Tuning a nanobody against an NADH-quinone reductase

The starting design is a nanobody of 122 residues that rests on its target, NADH-quinone reductase from Alteromonadaceae, with all three binding loops (CDR1 to CDR3) and part of its framework. All structures and binding outcomes here come from computer prediction, and none has been measured in an experiment.

The target sequence, which may be one domain of the protein: MNLYIESLEGGNYLASTGMGATRTLVRDKKLQPKTFHCLNEIREHFDSQSFEQVWLRQSTPYEEMVGQTDDPGALELEIEW

The starting nanobody: EVQLVESGGGLVQPGGSLTLSCAASGFTSSNILLAWYRQAPGKKRELVAGINSRRTAAYMDSVKGRFTISRDNAKNSVYLQMNSLRAEDTAVYYCAAIDMGPKSSGGDDQYWGQGTLVTVSS

This is the structural model for those sequences.
Amino acid sequence: MNLYIESLEGGNYLASTGMGATRTLVRDKKLQPKTFHCLNEIREHFDSQSFEQVWLRQSTPYEEMVGQTDDPGALELEIEW
Amino acid sequence: EVQLVESGGGLVQPGGSLTLSCAASGFTSSNILLAWYRQAPGKKRELVAGINSRRTAAYMDSVKGRFTISRDNAKNSVYLQMNSLRAEDTAVYYCAAIDMGPKSSGGDDQYWGQGTLVTVSS
Repeated sequence: MNLYIESLEGGNYLASTGMGATRTLVRDKKLQPKTFHCLNEIREHFDSQSFEQVWLRQSTPYEEMVGQTDDPGALELEIEW
Repeated sequence: EVQLVESGGGLVQPGGSLTLSCAASGFTSSNILLAWYRQAPGKKRELVAGINSRRTAAYMDSVKGRFTISRDNAKNSVYLQMNSLRAEDTAVYYCAAIDMGPKSSGGDDQYWGQGTLVTVSS
């Protein structure tokens, strides 16, 4: 199980879990994408769950609007969690 | 106090080279992601290259083979070697750090330098 973090403009984040292309976006109680305001909020959401790999990328504006758009040119960087 | 200080920007001809440096200080965590971003006039800021604490690097496609990111953990410094520069590489380059260490709450994760201008022009 991997964690995928997308950095948004303004210093907020989205989080997804899964394996490679099969990812499940974390959503709030109203089933909207959950916005995290810092990395520690993501850690608290998962109650310190261990992940095999954690990846970070910078979202573009249209990816934020469309959701699950796969952009093969997007830079993902493996991070230590 | 966390500080990031960039240096090495300037004017260079197409095909030329520059080395950007960034001195990072004030971190208490050893789990720091270091990166270079750039912003060209009229464009959004984009991630150019990043390097984690184990020196694993990643690059945007347009700079692969031309740019090399490296870090010196003893000096807490990050470098960007830019070769075969093109006009489209013209931008303000920003050193950035993300503190991946656990925090209690309310702390900042991201830190930015003031930027250094790179101009590639004939």

Numbering is sequential along each chain and follows no antibody scheme. In CDR1, Leu33 lies against target Leu77 and Ile79. In CDR2, Ser53 and Arg54 meet target Glu80. CDR3 sets Met100 among target Leu39, Ile79 and Trp81, while its Asp109 hydrogen-bonds to the backbone of target Leu39 and its Gln110 to target Tyr13. Each round tests one replacement in the nanobody against the baseline, the best design so far.

Round 1 changes serine 53 to arginine, and the design ranks about the same. A hydrogen bond to target Glu80 becomes a salt bridge. The binder's Arg54 already pairs with that glutamate, which may leave little for another positive charge to add. Serine stays.

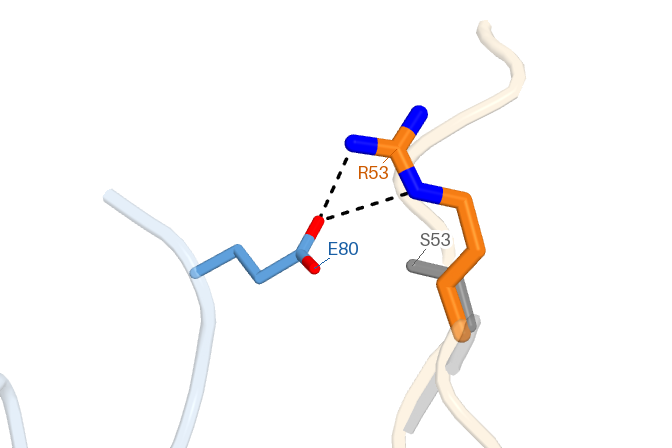
Serine 53 to arginine beside target Glu80, with the old side chain gray, the new one orange and the target blue. Dashes in these pictures mark polar contacts in a single prediction; the description keeps to bonds found in a majority of the models.

Round 2, aspartate 109 to phenylalanine, ranks worse. The aspartate lies against target Cys38 and Leu39 and bonds to the latter's backbone, which a phenyl ring cannot do. The nanobody shifts, leaving the ring just grazing target Gln58 and Leu77. New hydrogen bonds form to target Ser7 and Tyr13, but binder Met100 loses target Trp81, and binder Lys103 and Gln110 lose their hydrogen bonds.

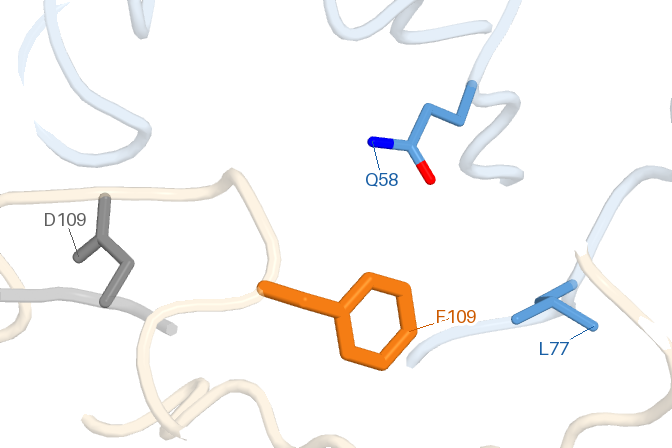
Aspartate 109 to phenylalanine near target Gln58 and Leu77, with the old binder laid onto the new pose.

In round 3, isoleucine 51 to methionine leaves the ranking essentially level and is not kept. Isoleucine only brushes target Leu77, and methionine makes no lasting contact. Binder Lys44 gains a contact with target Thr60, while binder Ser53 gives up its bond to target Glu80 at no evident net cost.

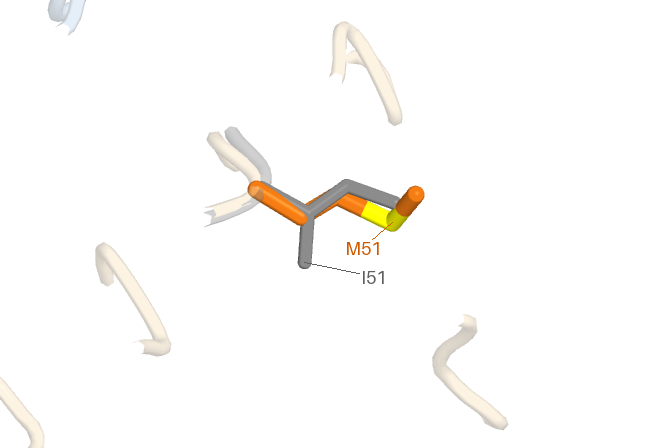
Isoleucine 51 to methionine, with no target residue near enough to draw.

Round 4 takes aspartate 109 to serine, which ranks worse. The nanobody can no longer be placed reliably on the target, so there are no new contacts to interpret. Serine is polar but shorter and uncharged, suggesting that the bond to the target's Leu39 backbone needs the carboxylate's reach or charge.

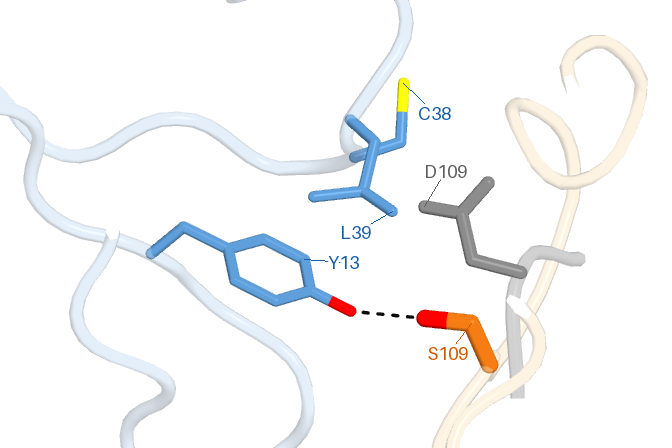
Aspartate 109 to serine, with target Tyr13, Cys38 and Leu39.

With glycine 50 to asparagine in round 5, the design ranks better. Glycine, having no side chain, scarcely reaches target Leu77. Asparagine rests against that leucine and hydrogen-bonds to target Gln58, an amide that can both donate and accept such bonds. Binder Leu33 trades target Ile79 for Leu56 and Gln58, binder Arg45 gains a salt bridge to target Glu9, and binder Ser53 loses its hydrogen bond. Filling a gap with a matching polar group probably explains the gain. Asn50 enters the baseline.

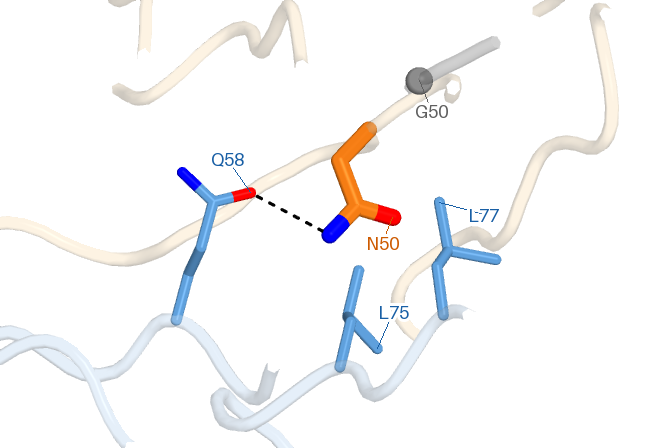
Glycine 50 to asparagine, with target Gln58, Leu75 and Leu77.

Round 6 tries aspartate 109 to isoleucine, and it ranks far worse. No trustworthy placement of the nanobody emerges. A branched hydrocarbon cannot take over the aspartate's hydrogen bond to the backbone of target Leu39, a likely cause of the drop.

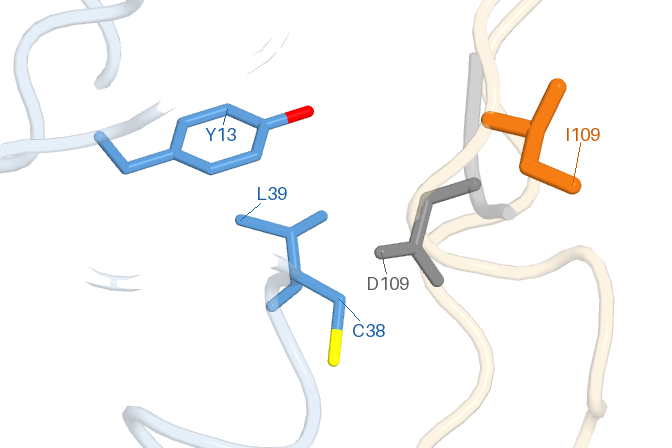
Aspartate 109 to isoleucine, with target Tyr13, Cys38 and Leu39.

Changing glycine 107 to aspartate in round 7 ranks worse. Either residue at this CDR3 position only skims target Cys38. Binder Tyr37 even gains a bond to target Gln58, and binder Asp109 a contact with Cys38, so the contacts do not explain the result. The loop may need glycine's flexibility, or may be strained by more negative charge beside its own Asp108 and Asp109.

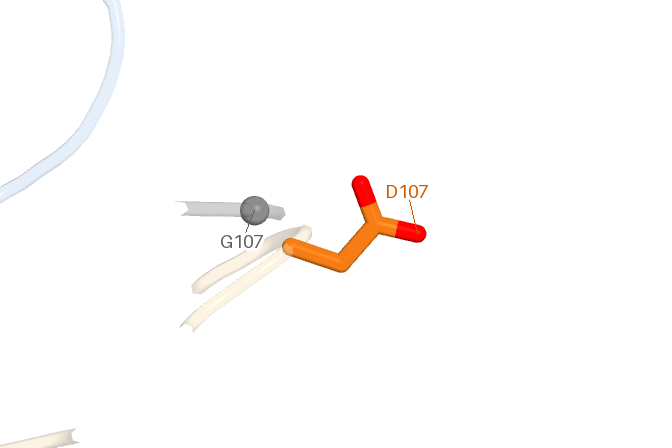
Glycine 107 to aspartate, with no target residue close enough to show.

Round 8 changes methionine 100 to phenylalanine, and the result ranks better. The ring keeps methionine's contacts with target Leu39, Ile79 and Trp81 and also reaches target Leu56, while the backbone bond to target Arg43 persists. A broad, rigid side chain plausibly fills this hydrophobic patch more completely. Meanwhile, target Gln58 gains a hydrogen bond from binder Tyr37 and loses touch with binder Leu33. Phe100 is carried forward.

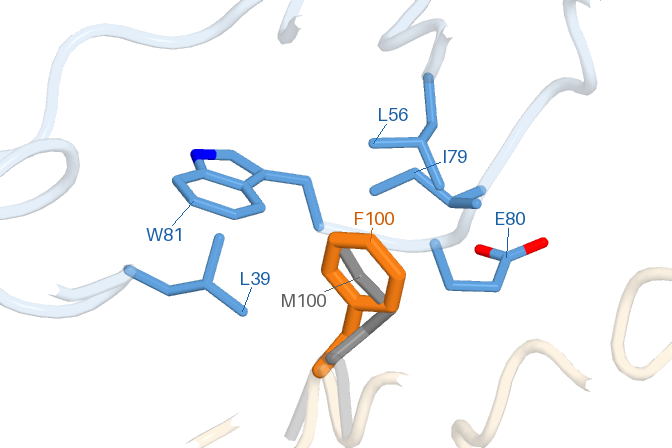
Methionine 100 to phenylalanine, with target Leu39, Leu56, Ile79, Glu80 and Trp81.

Glutamine 110 to tyrosine, in round 9, ranks worse. The glutamine lies against target Gly11 and Tyr13 and hydrogen-bonds to the latter. Tyrosine still touches Tyr13 but bonds to target Ser7 and Gln58 instead, and binder Asp109 picks up a bond to Tyr13. The new bonds apparently do not make up for the slimmer glutamine's fit.

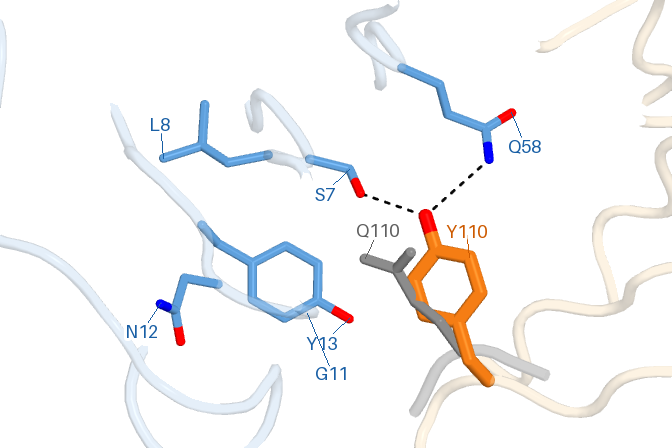
Glutamine 110 to tyrosine, with target residues including Ser7, Gly11, Tyr13 and Gln58.

Round 10 repeats aspartate 109 to phenylalanine on the present baseline, where it ranks far worse. This time the prediction settles on no dependable arrangement. The gains at binder positions 50 and 100 seem unable to cover for losing the link to target Leu39.

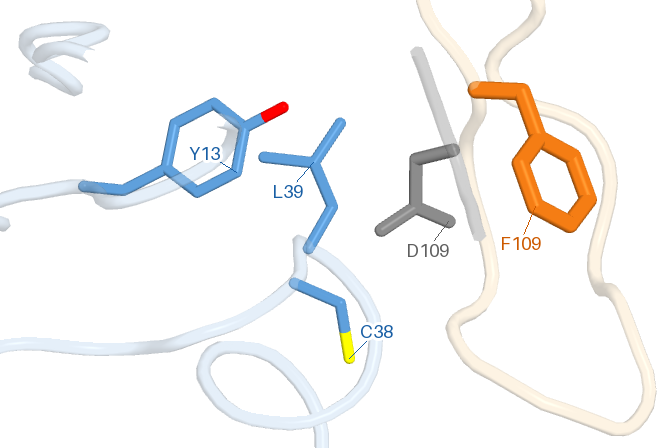
Aspartate 109 to phenylalanine, with target Tyr13, Cys38 and Leu39.

In round 11 the replacement is isoleucine 98 to asparagine, and the design ranks far worse. This CDR3 isoleucine presses against target Leu56 and Gln58. Asparagine bonds to Gln58 but gives up that packing, and binder Gln110 loses target Gly11 and Tyr13, although the loop gains contacts with target Cys38 and Asn40. A polar group is probably a poor neighbor for the leucine and may unsettle the loop.

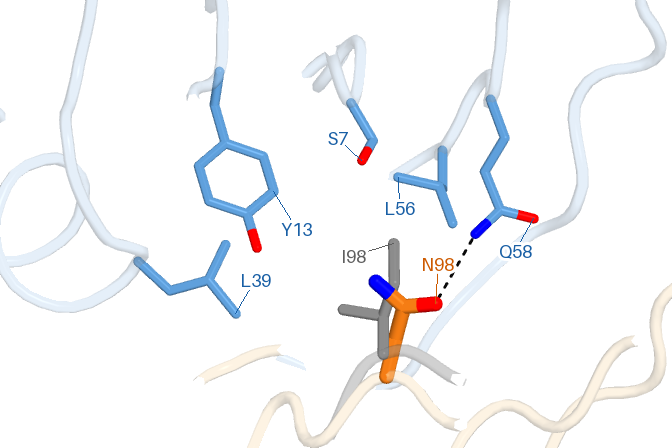
Isoleucine 98 to asparagine, with target Ser7, Tyr13, Leu39, Leu56 and Gln58.

Round 12, alanine 35 to threonine, ranks better. Alanine in this CDR1 position hardly reaches target Gln58, whereas threonine's hydroxyl hydrogen-bonds to it. Framework Leu47 gains contact with target Ser59 and a backbone bond to target Thr60, and binder Asn50 meets target Leu75, though binder Ile98 parts from Gln58. The small polar addition appears to seat this face more closely. Thr35 joins the baseline.

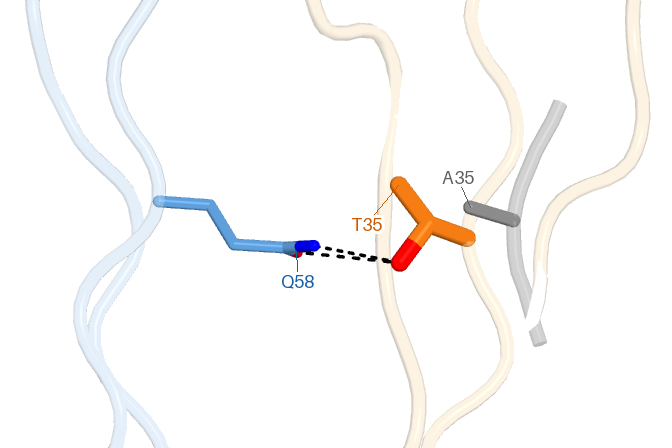
Alanine 35 to threonine, with target Gln58.

When round 13 changes leucine 33 to tyrosine, the design ranks far worse. Tyrosine keeps leucine's contacts with target Leu56 and Leu77 and adds Gln58 and Ile79. However, binder Leu47 and Asn50 lose the contacts they gained with Thr35. The larger ring may prop the surfaces apart, touching more itself at its neighbors' expense.

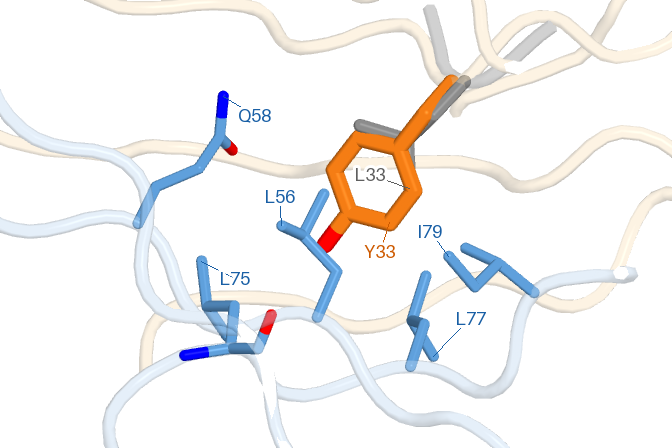
Leucine 33 to tyrosine, with target Leu56, Gln58, Leu75, Leu77 and Ile79.

Round 14 changes tyrosine 59 to isoleucine, with no real change in rank. Both side chains merely graze target Leu75 from CDR2, so little seems to depend on the choice. The baseline keeps tyrosine.

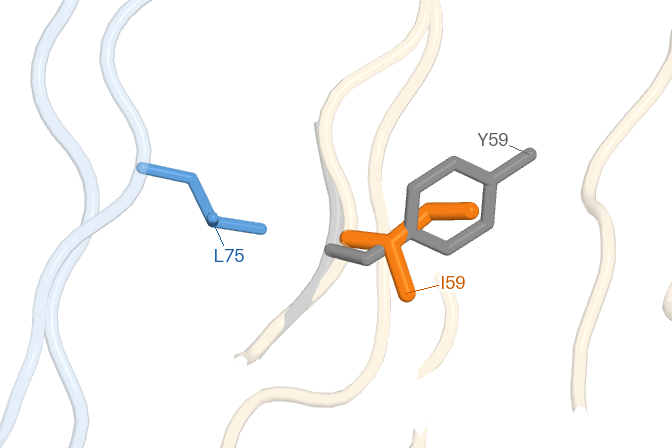
Tyrosine 59 to isoleucine, with target Leu75.

Arginine 54 to lysine, in round 15, ranks on a par with the baseline. Lysine preserves the salt bridge to target Glu80 and also lies against that residue. Either positive side chain appears to serve, and arginine remains.

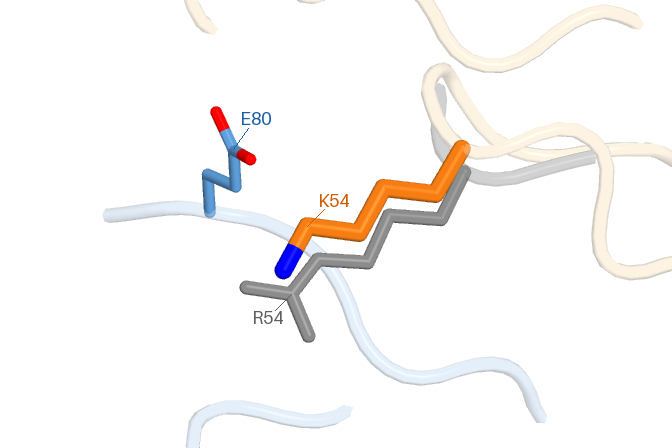
Arginine 54 to lysine, with target Glu80.

Round 16 takes isoleucine 51 to asparagine and ranks far worse. The position itself loses only a faint touch on target Leu77, but binder Leu33, Tyr37 and Leu47 lose contacts with target Leu77, Gln58 and Ser59, respectively. Since methionine is tolerated here, a hydrophobic side chain probably supports CDR2 from within the nanobody.

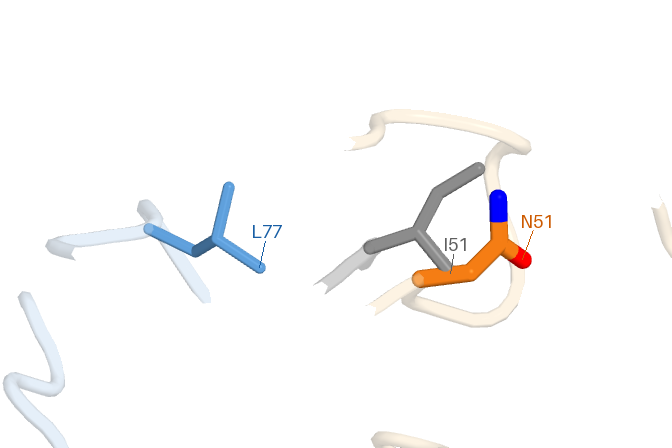
Isoleucine 51 to asparagine, with target Leu77.

The best design is the baseline from round 12, which combines glycine 50 to asparagine, methionine 100 to phenylalanine and alanine 35 to threonine. It ranks far better than the start, and its interface is predicted with confidence.

Its sequence: EVQLVESGGGLVQPGGSLTLSCAASGFTSSNILLTWYRQAPGKKRELVANINSRRTAAYMDSVKGRFTISRDNAKNSVYLQMNSLRAEDTAVYYCAAIDFGPKSSGGDDQYWGQGTLVTVSS

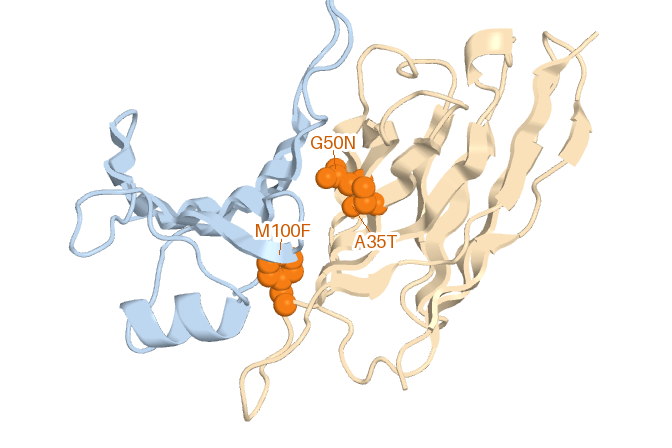
The whole final complex, with the target pale blue, the binder pale orange and the side chains that differ from the start as orange spheres.

Against this target, the predictions favor fitted hydrophobic packing joined by compact polar side chains. They favor phenylalanine at binder position 100 for the patch of target Leu39, Leu56, Ile79 and Trp81, with the binder's aliphatic Leu33 and Ile98 alongside. Target Gln58 is best met by hydrogen bonds from binder Thr35, Tyr37 and Asn50. Binder Asp109, bonded to the target's Leu39 backbone, outranks every substitute tried, and binder Gln110 suits target Tyr13. Opposite target Glu80, arginine and lysine do about equally well at position 54.

For predicted binding, the changes to avoid in the nanobody are removing Asp109, putting bulky tyrosine at 33 or 110, putting polar asparagine in place of the isoleucines at 51 or 98, and exchanging Gly107 for aspartate. An added contact tends to be favored when the surrounding interface stays largely intact.